Biochemist: The target is a GIY-YIG homing endonuclease from Saprospirales.

Its sequence, which may be a single domain, is: MYKLVFRIILLSISEWMSKLFGQSSPRPKSILEQELEKRDPTKPIKFGHKCIWAAVKTEDTNSLLKALRLEKQRKANWVEGKLQARNGEIFVLPPIEGWILILGWGLPEPGYMEGRERAQRFLNGLSQKFGEAQMFGNFRGSGSAFWMKSVDGNTERLYYIGDGNSFIEGEPTSVEMKWDLIDTNSKDAEQEEYWEKMLYPDAEHVLEVAKAWSLNPMELEEKENVGEYGYLGRLKLK

The starting minibinder is: GEEEEKQIVKKVFFAVYFWINNKEKSLADGKATEEDLEIAKSKIRTTITKLEKLAANTDDDRIREISEKGVAKLKKALAELN

Predicted starting complex, target first:
Amino acid sequence: MYKLVFRIILLSISEWMSKLFGQSSPRPKSILEQELEKRDPTKPIKFGHKCIWAAVKTEDTNSLLKALRLEKQRKANWVEGKLQARNGEIFVLPPIEGWILILGWGLPEPGYMEGRERAQRFLNGLSQKFGEAQMFGNFRGSGSAFWMKSVDGNTERLYYIGDGNSFIEGEPTSVEMKWDLIDTNSKDAEQEEYWEKMLYPDAEHVLEVAKAWSLNPMELEEKENVGEYGYLGRLKLK
Amino acid sequence: GEEEEKQIVKKVFFAVYFWINNKEKSLADGKATEEDLEIAKSKIRTTITKLEKLAANTDDDRIREISEKGVAKLKKALAELN
């Protein structure tokens, strides 16, 4: 009973309003979608807020695509790629400075027990083949933030927090050492004072880790000599 | 159960301190529009209502107390956004 009541508490107001006042009318494109469609499709488009992305340590796009085995794999420009990455597909970016980024909600989020294992299998498979793979995400509506690194088939670091839970593996890396990150599994997390003094990371902390480990995707528009297209498709996760 | 109580306590603290720590920081960096601010206020009001319902319906004194304290803190945070 209390778990159901608590989950109702955390529903966003926009979700609640949609349930009460949802109308069966054609949905126009959002203002954000309209603005994105006006962008130059051959130029990089930044991302990093309210999204999930991976970074694989390779510039070999063909090998990465073979490893991913995407359904409905197709070439896509930056506008099309970013738009469709919101719809359960992923957008595999062209290589940038030794990394291929992958954007999309089709990536396995490590937000619960089954998700953690899927995320680890996904990244460990990639890092076994390419040496290193990372994944990052943040979604302000649920208050989730995470960063995950796999090297040579093994998870080296996971920090996830969301919905009052955390999943932690490995030791903090250099960039994290200046933070007293909340661990919801700590005995101290039962005390309010702990939540007052410890750091609850947000999107900017996720981006700081990404910058230190590979690339800050909010800086992509500053990069030169980046490819004009990538690839879209749907992951099959087991 | 004791484990279920611990999870509810942590979720109440999460609901309260998420808005206090992350909302104010995000708005303070100067990127928020007036529309973004109104959405944030609306979400805080919804959280207050849900915590009031939790406090009214729980038979656990600790959960009631932290929910009521959380409501007071969120009302203060909402006032500071106005």

Every structure and binding effect we discuss is a computational prediction, not a measurement.

Is the interaction with the target likely to be reinforced by the binder changes K50M/T58V?

Structural biologist: No, likely undermined, and severely. Binder K50 in helix 2 grazes target I9 and L11, and loop residue T58 grazes target Y2. Both become nonpolar, and the candidate cannot be placed reliably on the target. Such faint contacts don't explain so large a loss.

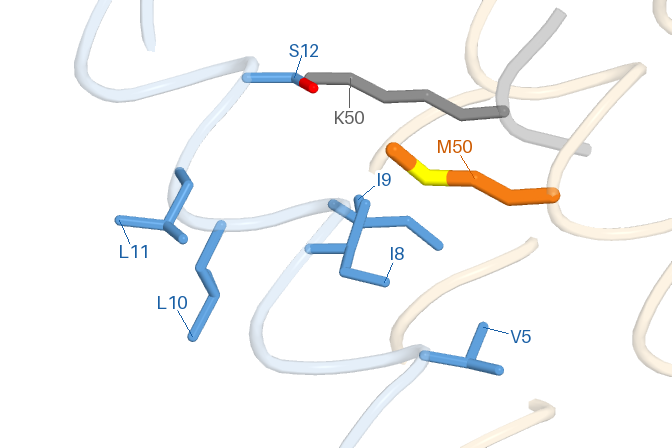
K50M, with the old side chain gray, the new one orange, and target residues including I9, L11 and S12 blue. The close-ups each come from a single predicted structure, whose polar contacts are dashed; only those that persist from model to model count as bonds in the text.

Biochemist: How would F14Y/D60V change the interaction?

Structural biologist: It is predicted to weaken it greatly. Binder F14 in helix 1 nestles against target D163, G164, W195 and Y200, while binder D60, in a loop, has no lasting contact. The added hydroxyl may suit that partly aromatic site poorly, but the new arrangement is uncertain and D60V could contribute.

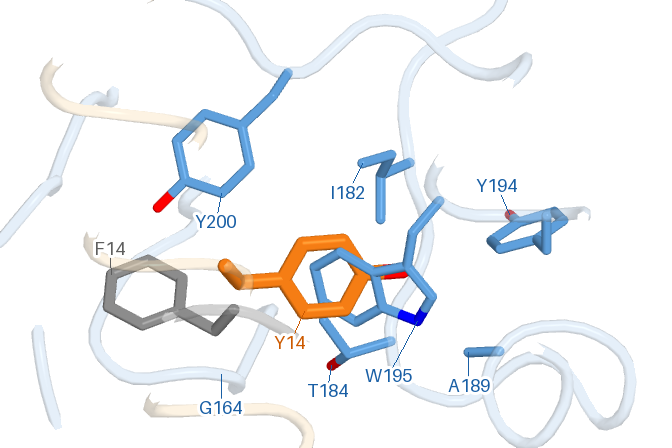
F14Y laid onto the earlier pose, near target G164, W195 and Y200.

Biochemist: Characterise the binding outcome of V12R/N21T.

Structural biologist: Strongly impaired binding is expected. In the binder's helix 1, V12 has no consistent partner and N21 only brushes target W195. No clear binding mode emerges afterwards. A long, charged arginine replacing valine might disturb the binder's own packing.

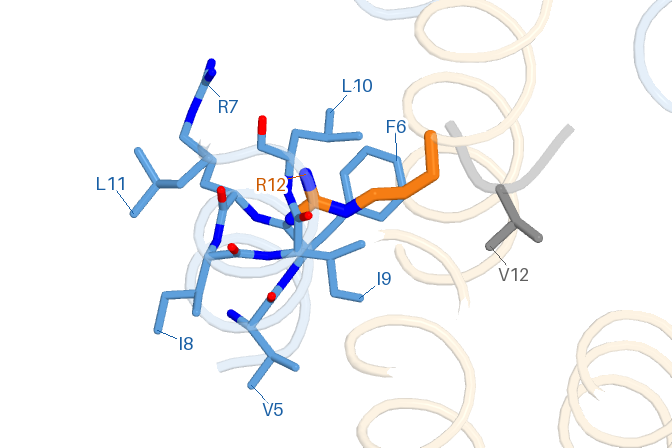
V12R laid onto the earlier pose, with target V5 through L11.

Biochemist: Can you tell me whether Q7F/F14V improves or worsens binding?

Structural biologist: It worsens predicted binding. Binder Q7 in helix 1 makes no regular contact, whereas F14 lies against target W195 and Y200. Valine probably cannot fill the space the ring leaves, though the candidate's placement is too doubtful to tell.

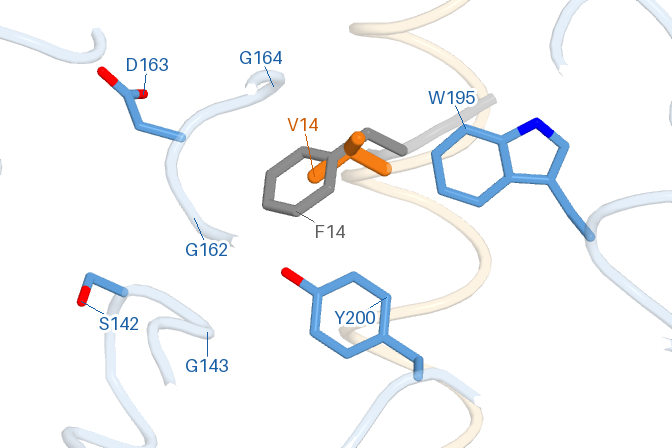
F14V beside target D163, G164, W195 and Y200.

Biochemist: Is V12A/F18I likely to reinforce the interaction?

Structural biologist: No, it likely undermines it badly. Binder F18 in helix 1 rests on target R140 and G143, and the new contacts are unresolved. Branched isoleucine may fit that loop less well than a flat ring, or trimming binder V12 may loosen the fold.

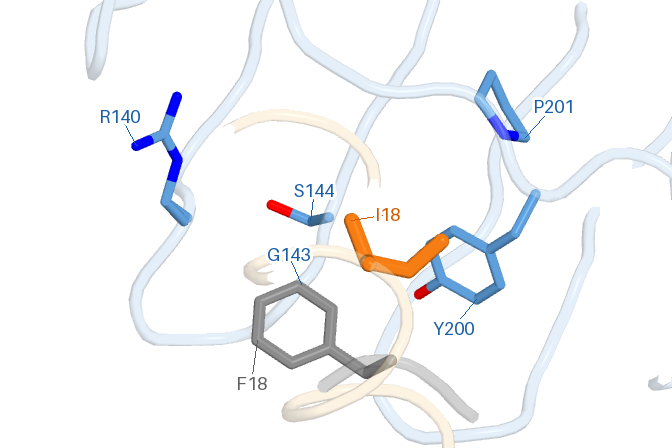
F18I laid onto the earlier pose, near target R140 and G143.

Biochemist: How would L54H/K73L affect the interaction?

Structural biologist: It would be expected to weaken it sharply. Binder L54 in helix 2 skims target I9, and K73 in helix 3 skims target E192 and E196. Removing a positive charge near those glutamates could hurt, as could a polar histidine replacing leucine, but there is no dependable complex to inspect.

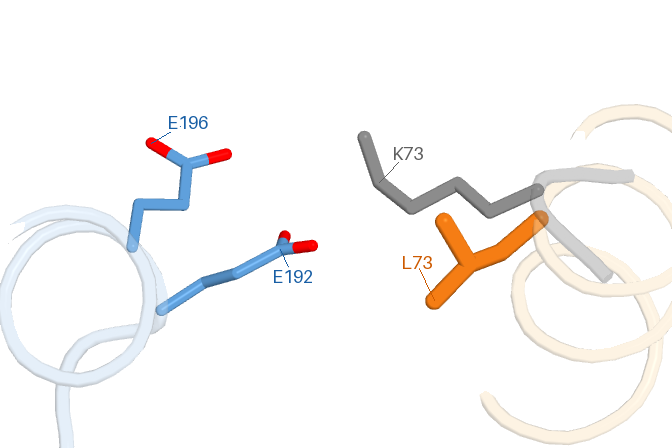
K73L laid onto the earlier pose, with target E192 and E196.

Biochemist: What is the binding outcome of Y17L/L51S?

Structural biologist: Heavily impaired binding is predicted, with no settled position on the target. Binder Y17 in helix 1 lies against target W195 and hydrogen-bonds to E192 and E196, bonds a leucine side chain cannot make. Binder L51 in helix 2 has no steady partner on the target, so serine there may act through the fold.

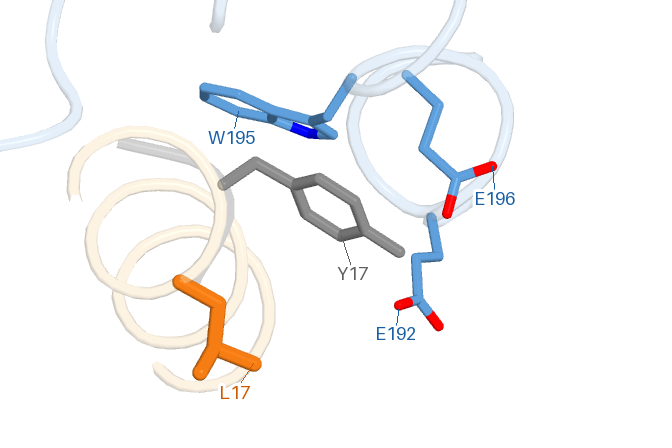
Y17L beside target E192, W195 and E196.

Biochemist: Does I8A/N22Q improve or worsen binding?

Structural biologist: It worsens it substantially in the prediction. In the binder's helix 1, I8 lightly meets target F6, and N22 just reaches target D202. The new geometry is unclear, and those marginal contacts leave the drop unexplained.

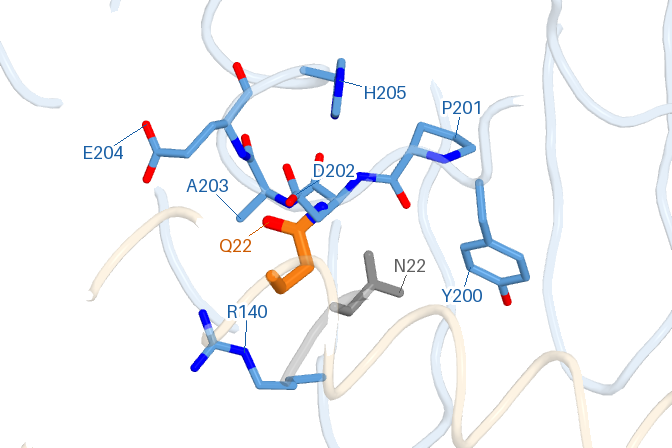
N22Q laid onto the earlier pose, near target Y200, P201 and D202.

Biochemist: Is the interaction likely to be reinforced by K25M/D59L?

Structural biologist: No, likely much undermined. Binder K25 in helix 1 grazes target D202 and H205, and loop residue D59 hydrogen-bonds to target Y2. Nonpolar replacements give up both charges and that bond, which might be why no convincing complex forms.

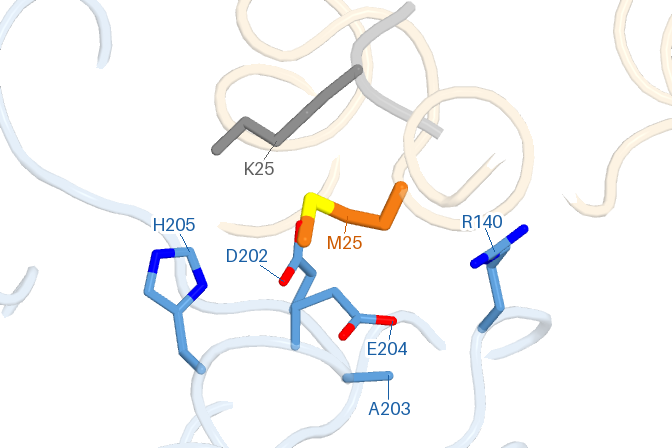
K25M laid onto the earlier pose, near target D202 and H205.

Biochemist: How would K25Q/T58M change the interaction?

Structural biologist: It would likely weaken it a great deal. Binder K25 and T58 have only glancing contacts, and their replacements cannot be located with confidence. Both substitutions at binder position 25 remove a positive charge near target D202, a possible shared cause, though neither comes alone.

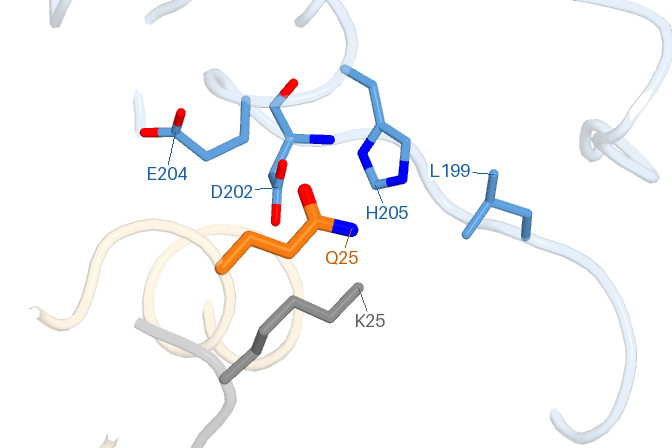
K25Q laid onto the earlier pose, near target D202, E204 and H205.

Biochemist: Characterise the outcome of F13A/F14N.

Structural biologist: Severely impaired binding, as computed. Binder F13 in helix 1 leans on target Q191, E192 and W195, and neighbouring F14 shares that tryptophan. Swapping both rings for smaller side chains, one polar, probably strips away much of the hydrophobic contact. The resulting binding mode is undefined.

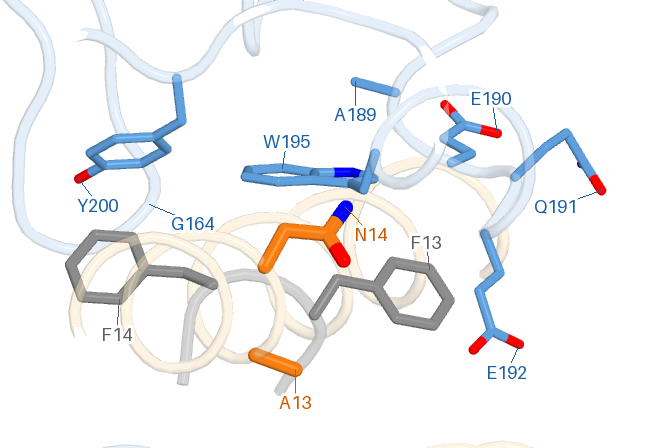
F13A/F14N laid onto the earlier pose, near target E192, W195 and Y200.

Biochemist: Can you tell me whether K11V/N22H improves or worsens binding?

Structural biologist: It greatly worsens predicted binding, so the starting sequence remains the best design so far. Binder K11 in helix 1 forms a salt bridge with target D163 and hydrogen-bonds to its backbone. Valine can do neither, but the new contacts are uncertain and histidine at binder position 22 may also matter.

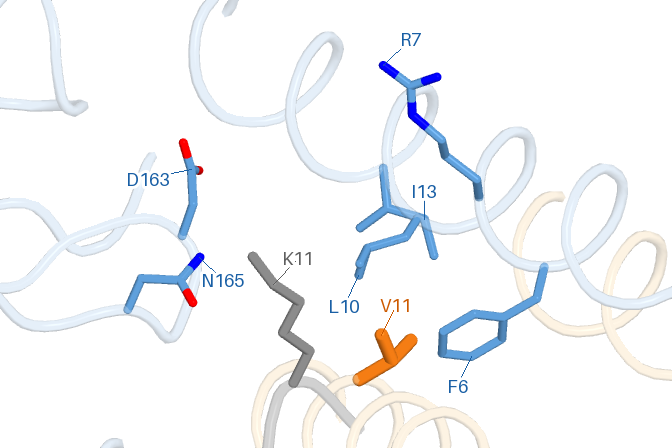
K11V with target residues including F6, D163 and N165.

Biochemist: Is D29S/K69R likely to reinforce the interaction?

Structural biologist: Yes, it likely does, and this becomes the best design so far. Binder loop position 29 has no persistent contact before or after, and R69 in helix 3 keeps lysine's salt bridge with target E192. Elsewhere, binder N21 and N22 gain hydrogen bonds to the backbones of target W195 and Y200, respectively. The benefit may therefore be indirect, and neither change can be credited alone.

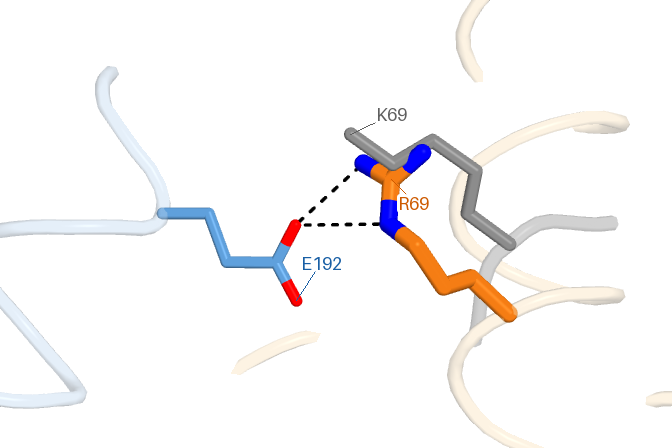
K69R beside target E192.

Biochemist: With those carried forward, how would F14L/K50L change the interaction?

Structural biologist: It is predicted to weaken it drastically, so neither change is kept. In the best design so far, binder F14 contacts target G162, D163, G164, W195 and Y200, and binder K50 hydrogen-bonds to target S12. Leucines offer neither the flat ring nor that bond. Either loss could matter, and the candidate finds no reliable placement.

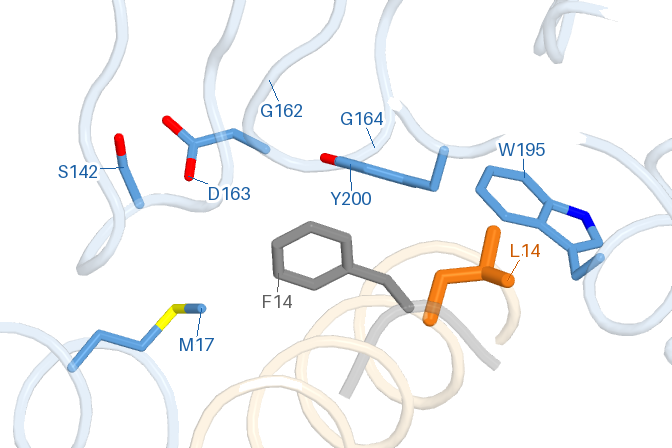
F14L beside target G162, D163, G164, W195 and Y200.

Biochemist: Does F13L/N22R improve or worsen binding?

Structural biologist: It improves predicted binding greatly, and both changes are kept. Binder L13 retains phenylalanine's contacts with target E192 and W195. Where binder N22 bonds to the backbone of target Y200, R22 bonds to the backbones of G143, Y200 and P201 and lies against D202. Arginine's reach and hydrogen-bond donors plausibly suit these loops, though the two changes aren't tested separately.

The binder also shifts. Its F14 gains contact with target I161 and N165, and its K10 meets target E190 but loses the bond to T184's backbone. Binder K6 loses a salt bridge with target E190, and binder I8 leaves target F6.

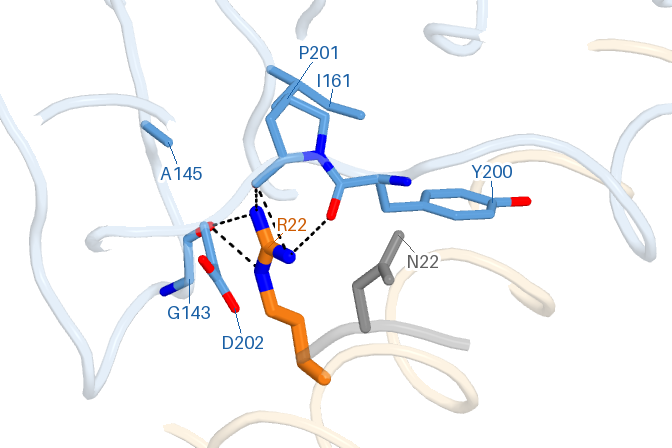
N22R, with the old binder laid onto the new pose, near target G143, Y200, P201 and D202.

Biochemist: Which design is best overall?

Structural biologist: The one carrying F13L/N22R/D29S/K69R, predicted to bind far better than the start, with a confidently modelled interface.

Its sequence is: GEEEEKQIVKKVLFAVYFWINRKEKSLASGKATEEDLEIAKSKIRTTITKLEKLAANTDDDRIREISERGVAKLKKALAELN

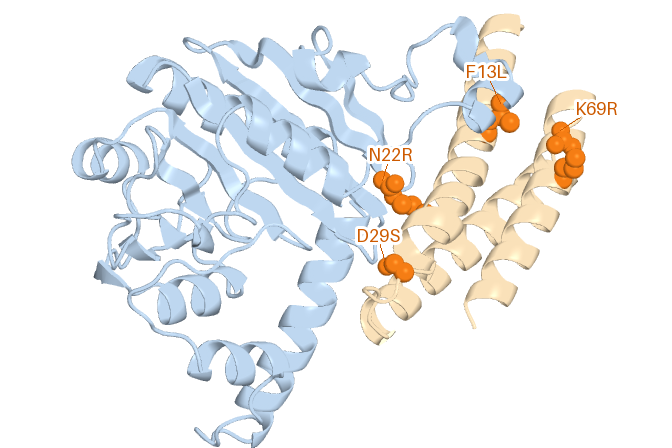
The whole final complex, with the target pale blue, the binder pale orange, and side chains that differ from the start as orange spheres.

Biochemist: What does this target want from a binder?

Structural biologist: The predictions favor a hydrophobic face on binder helix 1. Leucine suffices at 13, against target W195. Phenylalanine at 14 meets target I161 and W195, and another at 18 covers target G143 and I161 through D163. Tyrosine at 17 combines ring contact on target W195 with hydrogen bonds to E192 and E196.

Around that face, they favor matched polar groups. Binder R22 reaches the target's loop backbones, W19 hydrogen-bonds to target D163, and S26 and S29 bond to target R140. Binder R69 pairs with target E192, and binder D36 with target K50.

They disfavor replacing binder F14 with tyrosine, valine, asparagine or leucine, making binder K11, Y17 or F18 aliphatic, and disturbing hydrophobic binder residues such as V12 and L51 that may support the fold. Every candidate pairs two changes, so each single-position preference remains an inference.